The binder covers a mostly helical surface of Cmr5, a protein associated with type III-B CRISPR systems, here from Bacillales. Two stretches of the target, distant in sequence, form a patch of aromatic side chains bordered by charged ones. All structures and binding effects described here are computed, not measured.

Target sequence: MKLIQHHYAEKAYQHVMNAKTNEENFSNQYGQLCHRFASMILTNGLRLTITFFEAKSKKGNAYQQFVQDIKETLDIQGDWSASNRNYLIKSRQALSASVWLKRYAESILKVEQGAENVEDIQ

Starting 65-residue minibinder: NSKDIKLTEKEYQRLYIDLHVALFEAVEEGNEEEIEKIKKAAAKNKRLKEAAKEILKLARREKAQ

Computed backbone of the complex, before any changes:
């Protein structure tokens, strides 16, 4: 058994299944965030990616839920600073989690990568 | 052992996760013998059999990218 890979698969399953219980518009938006998360980390780094999603967060929208879910998966509590216990390790963990989020966005939410841009208006 | 082994929802969820992990790993390794073994095991439950077909398609698409 590969405990680390299975851990992120379990966490992503729980979060994506929870997103599925919402309205289709919400679950579609959540699924698109699942697809974009990894590429945004690779382009901008984890800290800026989370900050961008936080700036897009609104009560009840997919950005808010996604940020909450990622912070839970990564065990991030409050301050995300350069002195946070190993920013590089958290970034690697986020990339690992993102693989499972993308897979479950396809298999559970039935949301395909790159079909349309994700916007706040939906 | 029947064609449709009964599963609780919690058992199904665990196996669904395991199925994803196993199939994606086997496809990434190009291990066709392991893929067939996994498919045969999943066929013991109709929900898992259908899930395995969809997961395998997804895993092969991901590898082709």
């Amino acid at each position: 058994m590969k405990l680390i890979q299975h851990h992120y698969a379990e966490k992503a399953y729980q979060h994506v299944m929870n997103a599925k219980t919402n309205e289709e518009n919400f679950s579609n938006q959540y699924g698109q965030l699942c697809h974009r998360f990894a590429s945004m980390i690779l382009t901008n780094g984890l800290r800026l990616t989370i900050t961008f999603f936080e700036a897009k967060s609104k009560k009840g929208n997919a950005y808010q839920q996604f940020v909450q879910d990622i912070k839970e998966t990564l065990d991030i509590q409050g301050d995300w600073s350069a002195s946070n216990r190993n920013y590089l390790i958290k970034s690697r963990q986020a990339l690992s989690a993102s693989v499972w989020l993308k897979r479950y966005a396809e298999s559970i939410l039935k949301v395909e990568q790159g079909a349309e841009n994700v916007e706040d208006i939906q | 052992n029947s064609k449709d082994i009964k599963l609780t929802e919690k058992e199904y969820q665990r196996l669904y996760i395991d199925l994803h992990v196993a199939l994606f790993e086997a496809v990434e390794e190009g291990n066709e013998e392991e893929i067939e073994k996994i498919k045969k095991a999943a066929a013991k439950n109709k929900r898992l059999k259908e899930a395995a077909k969809e997961i395998l398609k997804l895993a092969r698409r991901e590898k082709a990218q």

The binder's first helix lies across target Tyr13, Trp100 and Tyr104, while its third forms salt bridges with target Arg103, Glu106 and Lys110. Each step modifies the template, meaning the best design so far, and only an improved variant replaces it.

## Step 1: V21E, F24A, E62Y

Binder Val21 rests against target His6 and Trp100, while binder Phe24 and Glu62 engage target Arg103. With V21E, F24A and E62Y, predicted binding comes out far weaker than for the template. No reliable complex emerges; lost packing and a lost salt bridge may both contribute.

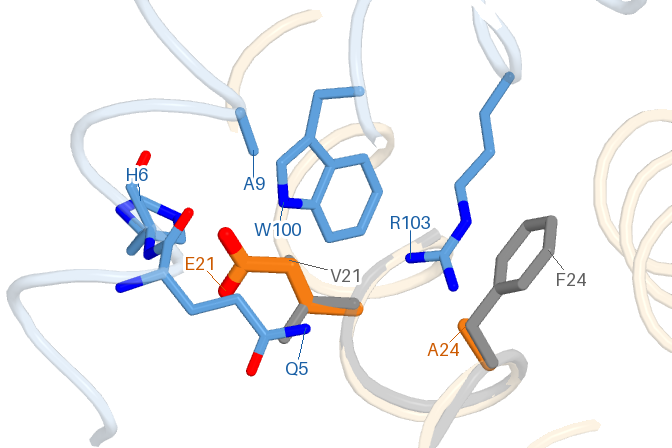
V21E and F24A overlaid on the earlier pose near target His6, Trp100 and Arg103, with old side chains gray, new ones orange and target residues blue. Here and below, any dashes link polar atoms that lie close in one sampled model; the text counts only contacts that most of the models share.

## Step 2: I17A, F24H, E62K

Binder Ile17 contacts target Ala9, Glu10 and Tyr13, and changes here along with both partners of target Arg103. The I17A, F24H, E62K variant shows greatly reduced computed binding. The binder sits differently, with its Ala17 on target Arg103 and Tyr104, its His24 on target Tyr13 and its Lys62 unpaired. Charge reversal and lost bulk plausibly undermine the original arrangement.

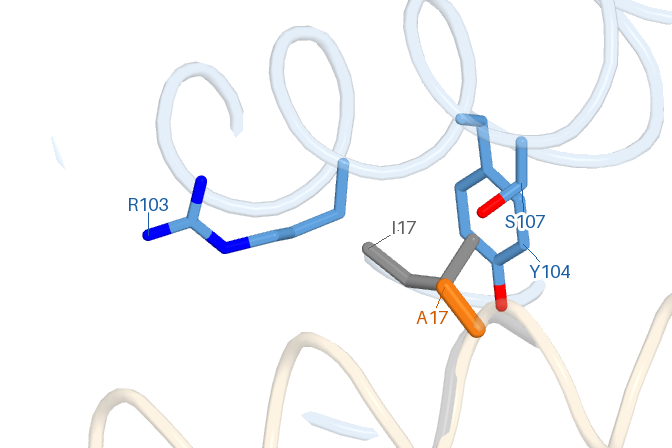
I17A near target Arg103 and Tyr104, with the old binder overlaid on the new pose.

## Step 3: I17Y, E25Y, L58N

Binder Ile17 lies against the target's Ala9 region, and binder Leu58 against target Glu106; binder Glu25 has no lasting partner. With I17Y, E25Y and L58N, the binder is expected to bind about as avidly as the template, which stays. In a shifted pose, Tyr17 hydrogen-bonds to the target's Glu10 backbone, Tyr25 meets target Trp100 and Asn58 bonds to target Ser107. Losses, including binder His20 leaving target Trp100, may offset these gains.

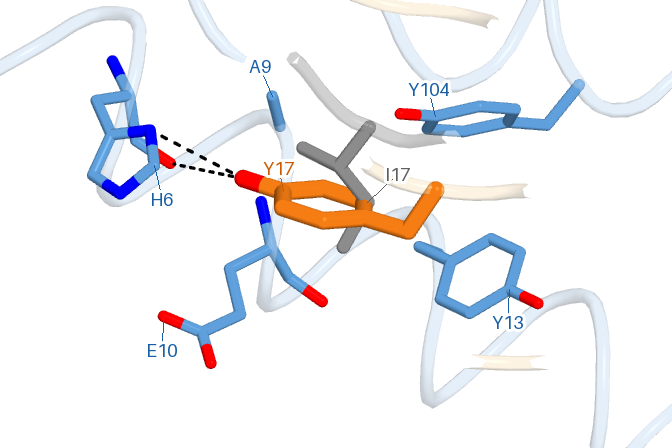
I17Y beside target Ala9, Glu10 and Tyr13.

## Step 4: Q13M, F24H, E25Q

Binder Gln13 touches target Tyr13, binder Phe24 touches target Arg103, and binder Glu25 is free. Given Q13M, F24H and E25Q, the binder is predicted to bind less readily. Met13 and His24 keep those partners, and His24 adds a hydrogen bond, so the contacts do not explain the decline.

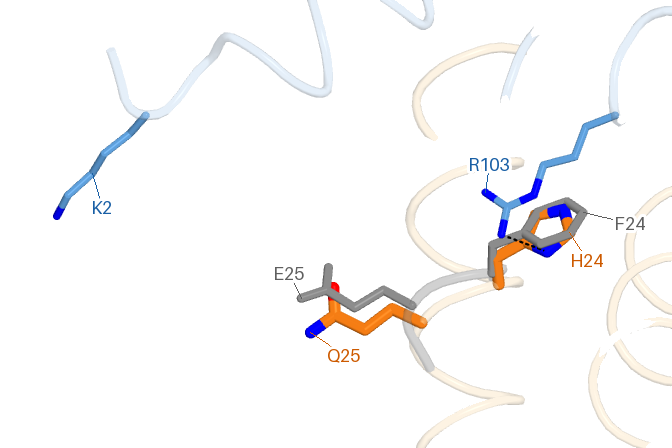
F24H and E25Q with target Lys2 and Arg103.

## Step 5: V21N

Binder Val21 nestles against target His6 and Trp100. When V21N alone enters the binder, predicted affinity falls sharply. No dependable pose remains, suggesting that these rings need a nonpolar partner; an amide is costly to remove from water.

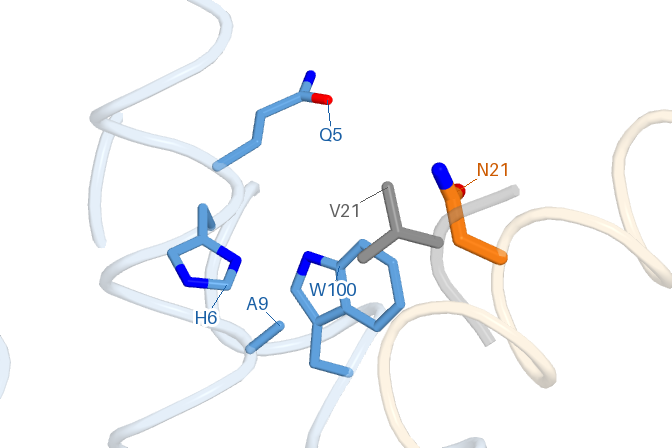
V21N near target His6 and Trp100.

## Step 6: Y16L, F24Y, E62D

Binder Tyr16 contacts target Tyr13 and Ile108 and hydrogen-bonds to target Ser107; binder Phe24 and Glu62 hold target Arg103. If Y16L, F24Y and E62D are introduced, binding is expected to weaken greatly. The binder cannot be placed with confidence, and no single substitution can be blamed.

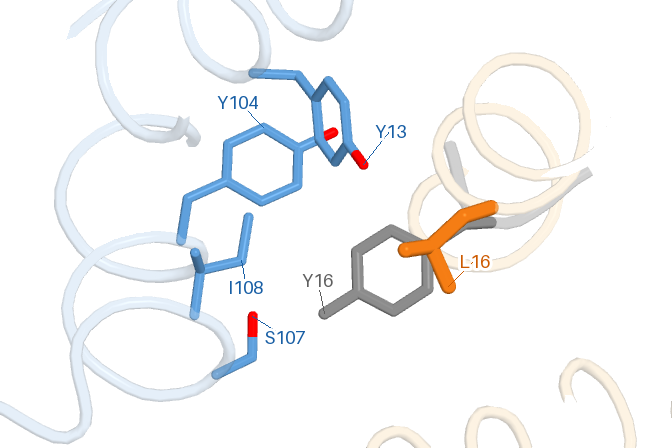
Y16L among target Tyr13, Ser107 and Ile108.

## Step 7: N1S, F24Y, K57R

Of binder Asn1, Phe24 and Lys57, only Phe24 steadily touches the target, at Arg103. With N1S, F24Y and K57R, modelled binding comes out stronger, and all three enter the template. Tyr24 still meets target Arg103, while binder Arg61 gains a salt bridge to target Glu112 and binder Glu54 loses its bridge to target Lys110. Tyrosine's electron-rich ring suits arginine, though its contribution is not isolated.

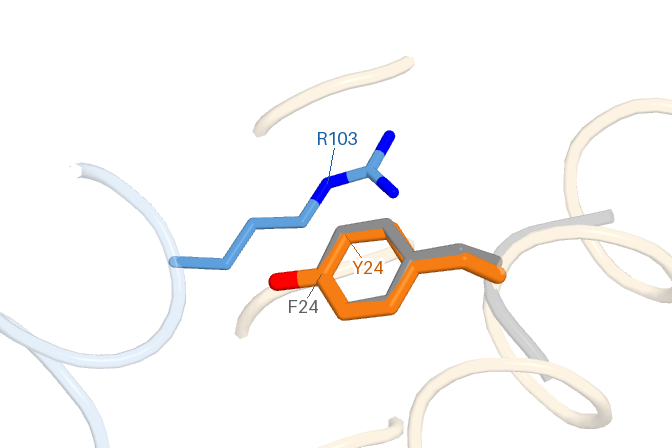
F24Y beside target Arg103.

## Step 8: Y24Q

Binder Tyr24 now lies against target Arg103. The Y24Q variant shows much reduced predicted binding. It has no trustworthy pose, probably because flexible glutamine cannot replace a broad aromatic face.

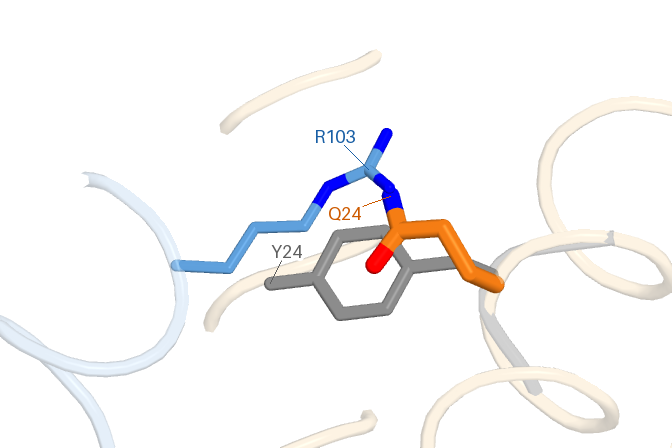
Y24Q beside target Arg103.

## Step 9: I17W, H20T, R57W

Binder Ile17 touches target Ala9, Glu10 and Tyr13; binder His20 meets target Trp100, Tyr104 and Ser107; binder Arg57 is free. With I17W, H20T and R57W, the binder is expected to bind far less avidly. Trp17 loses target Ala9, Thr20 keeps only target Tyr104, now with a hydrogen bond, and Trp57 finds no partner. Tryptophan may be too bulky at position 17, but the effects cannot be separated.

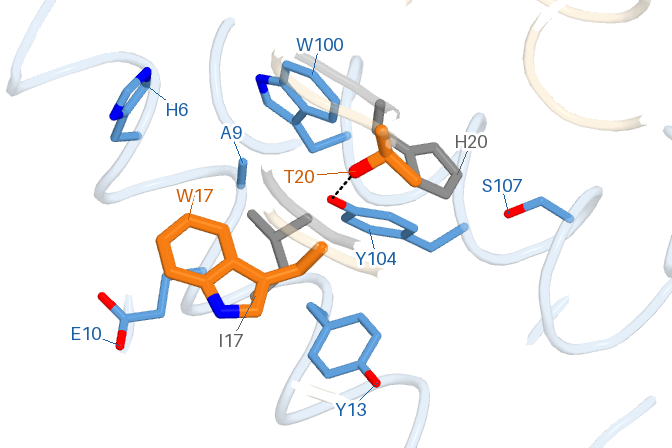
I17W and H20T near target Glu10, Tyr13 and Tyr104.

## Step 10: E62N

Binder Glu62, on the third helix, forms a salt bridge with target Arg103. Carrying E62N, the binder is predicted to bind much less readily. Shorter, neutral Asn62 makes no lasting contact, implying that the charge pair matters.

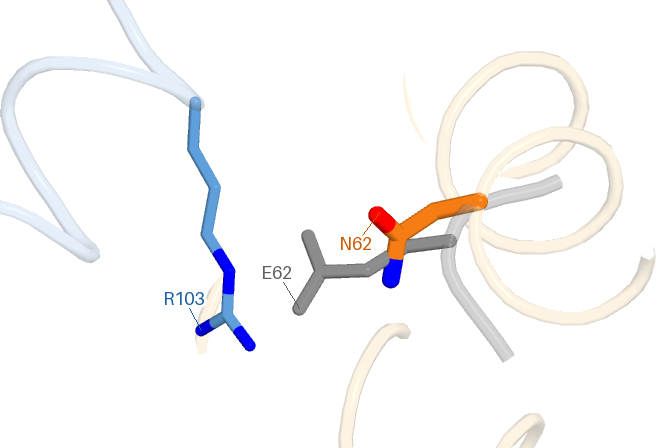
E62N near target Arg103.

## Step 11: Y16S

Binder Tyr16 spans target Tyr13, Tyr104, Ser107 and Ile108. When Y16S is made, computed affinity rises, giving a new template. Ser16 hydrogen-bonds to target Tyr13. Some contacts elsewhere lapse, but binder His20 settles against target Ser107 and binder Tyr24 reaches target Trp100, so the smaller residue may let its neighbors fit better.

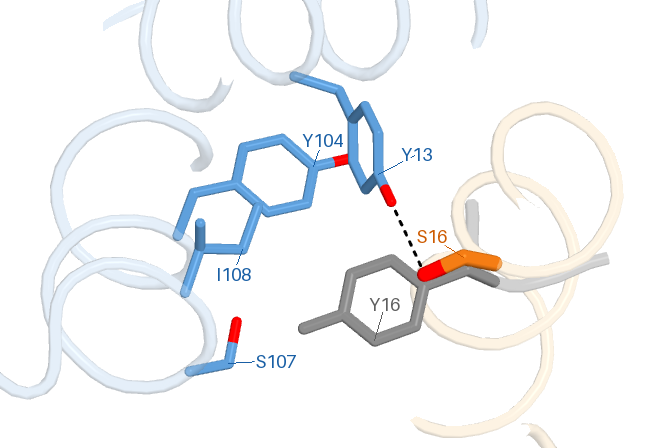
Y16S among target Tyr13, Tyr104, Ser107 and Ile108.

## Step 12: I17Y, V21G, L58V

Binder Ile17 covers target Glu10 and Tyr13, binder Val21 target His6 and Trp100, and binder Leu58 target Glu106 and Ser107. If I17Y, V21G and L58V are introduced, predicted binding weakens severely. Tyr17 and Val58 retain their partners, whereas Gly21 loses both. Glycine, which also destabilizes helices, is the likeliest cause, consistent with step 5.

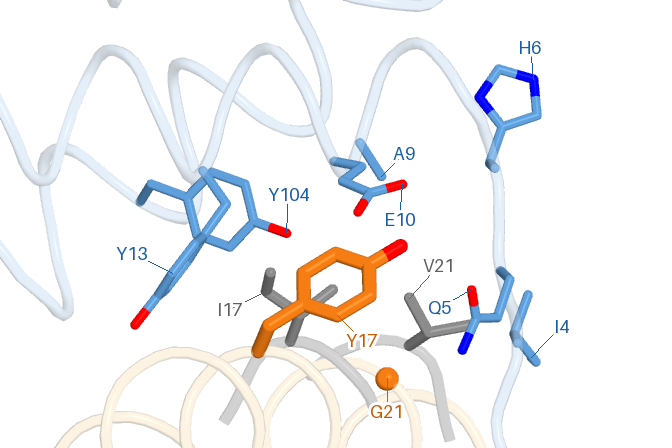
I17Y and V21G near target His6, Ala9, Glu10 and Tyr13.

## Step 13: I17T

Binder Ile17 leans on target Glu10 and Tyr13. With I17T, modelled binding comes out weaker. Thr17 touches target Ala9 and Glu10 but misses Tyr13, suggesting that a larger nonpolar side chain covers that ring better.

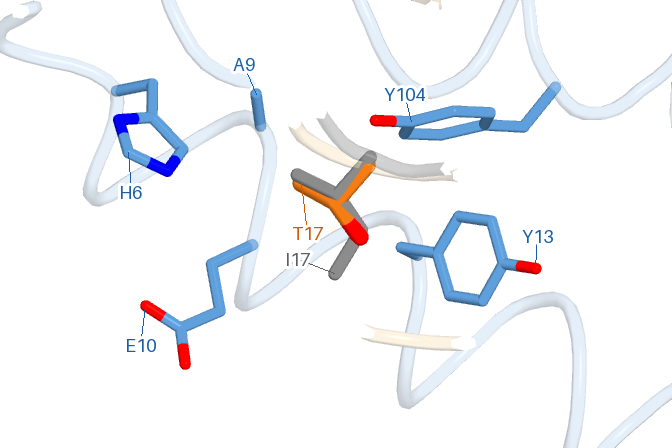
I17T beside target Ala9, Glu10 and Tyr13.

## Step 14: D18S, L58N, E62F

Binder Asp18 grazes target His6, binder Leu58 contacts target Glu106 and Ser107, and binder Glu62 pairs with target Arg103. The D18S, L58N, E62F variant shows greatly reduced predicted binding. Ser18 disengages, and Asn58 and Phe62 only brush the target. Judging from step 10, the missing salt bridge could suffice.

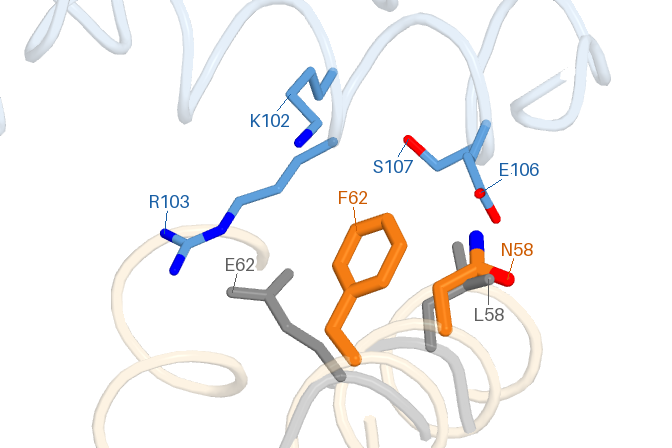
L58N and E62F near target Lys102, Arg103, Glu106 and Ser107.

## Step 15: S1N, S16Y, Y24F

Binder Ser1 is free, binder Ser16 bonds to target Tyr13, and binder Tyr24 touches target Trp100 and Arg103. With the reversions S1N, S16Y and Y24F, the binder is expected to bind less avidly. Tyr16 regains target Ser107 and Ile108, while Phe24 loses target Trp100. Only Arg57 distinguishes this variant from the start, so it apparently cannot supply the accumulated gains alone.

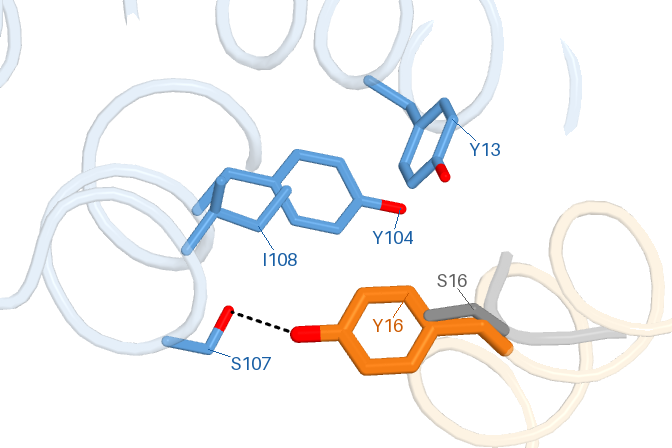
S16Y among target Tyr13, Ser107 and Ile108.

## Step 16: E62D

Binder Glu62 pairs with target Arg103. Carrying E62D, the binder is predicted to bind less readily. Asp62, one carbon shorter, loses the bridge and lies near the similarly negative target Glu106. Reach therefore seems to matter alongside charge.

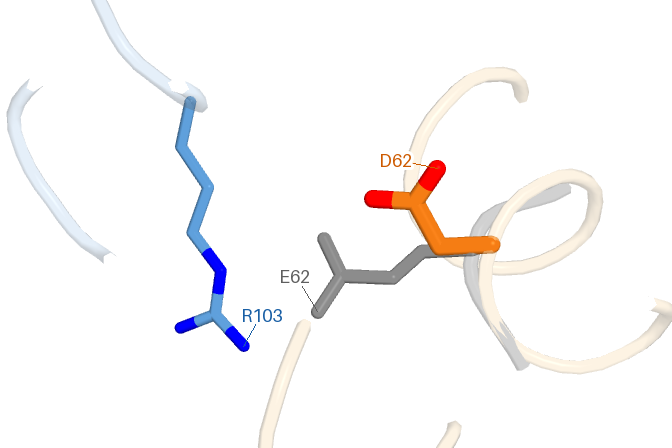
E62D near target Arg103.

## Step 17: S16I

Binder Ser16 touches and hydrogen-bonds to target Tyr13. When S16I is made, computed affinity falls. Ile16 keeps the contact but has no hydroxyl, so the lost hydrogen bond is a plausible cause.

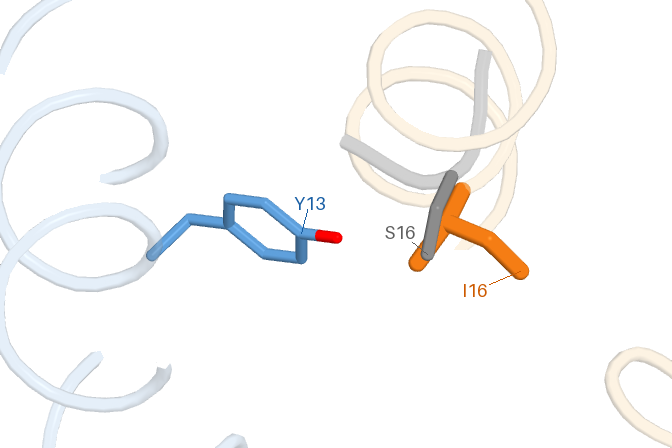
S16I beside target Tyr13.

## Step 18: S16Y, H20S, E28D

Binder Ser16 engages target Tyr13, binder His20 meets target Tyr104 and Ser107, and binder Glu28 is free. If S16Y, H20S and E28D are introduced, predicted binding improves, and all three are kept. Tyr16 spans target Tyr13, Tyr104 and Ile108 and hydrogen-bonds to target Ser107. Ser20 bonds to target Tyr104, while Asp28 stays free. Read with steps 11 and 15, this suggests that binder Tyr16 and His20 crowd each other, although no variant isolates H20S.

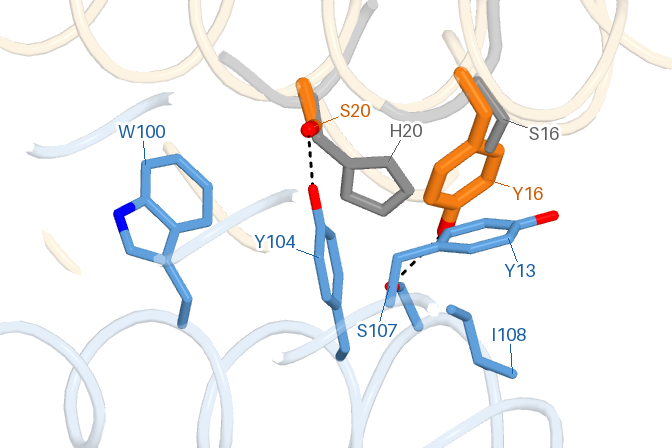
S16Y and H20S among target Tyr13, Tyr104, Ser107 and Ile108.

## The resulting design

Step 18 gives the best design overall. It differs from the start by N1S, H20S, F24Y, E28D and K57R, and is predicted to bind far better, with a confidently modelled interface.

Final sequence: SSKDIKLTEKEYQRLYIDLSVALYEAVDEGNEEEIEKIKKAAAKNKRLKEAAKEILRLARREKAQ

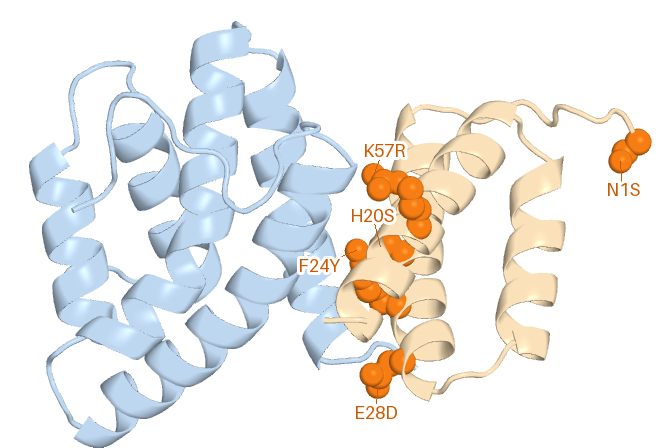
The final complex, with the target pale blue, the binder pale orange and side chains that differ from the start as orange spheres.

The predictions favor a first helix with nonpolar Val21 against target His6 and Trp100, and Ile17 against target Ala9, Glu10 and Tyr13. Binder position 24 suits an aromatic ring, tyrosine in the best designs, beside target Arg103 and Trp100. Binder positions 16 and 20 appear best chosen together, one large and one small, both forming hydrogen bonds. On the third helix, the predictions favor Glu62 for its reach to target Arg103, with binder Leu58 and Arg61 retained beside target Glu106.

They disfavor polar residues or glycine at binder position 21, threonine at 17, glutamine at 24, isoleucine at 16, and a shorter or uncharged side chain at 62.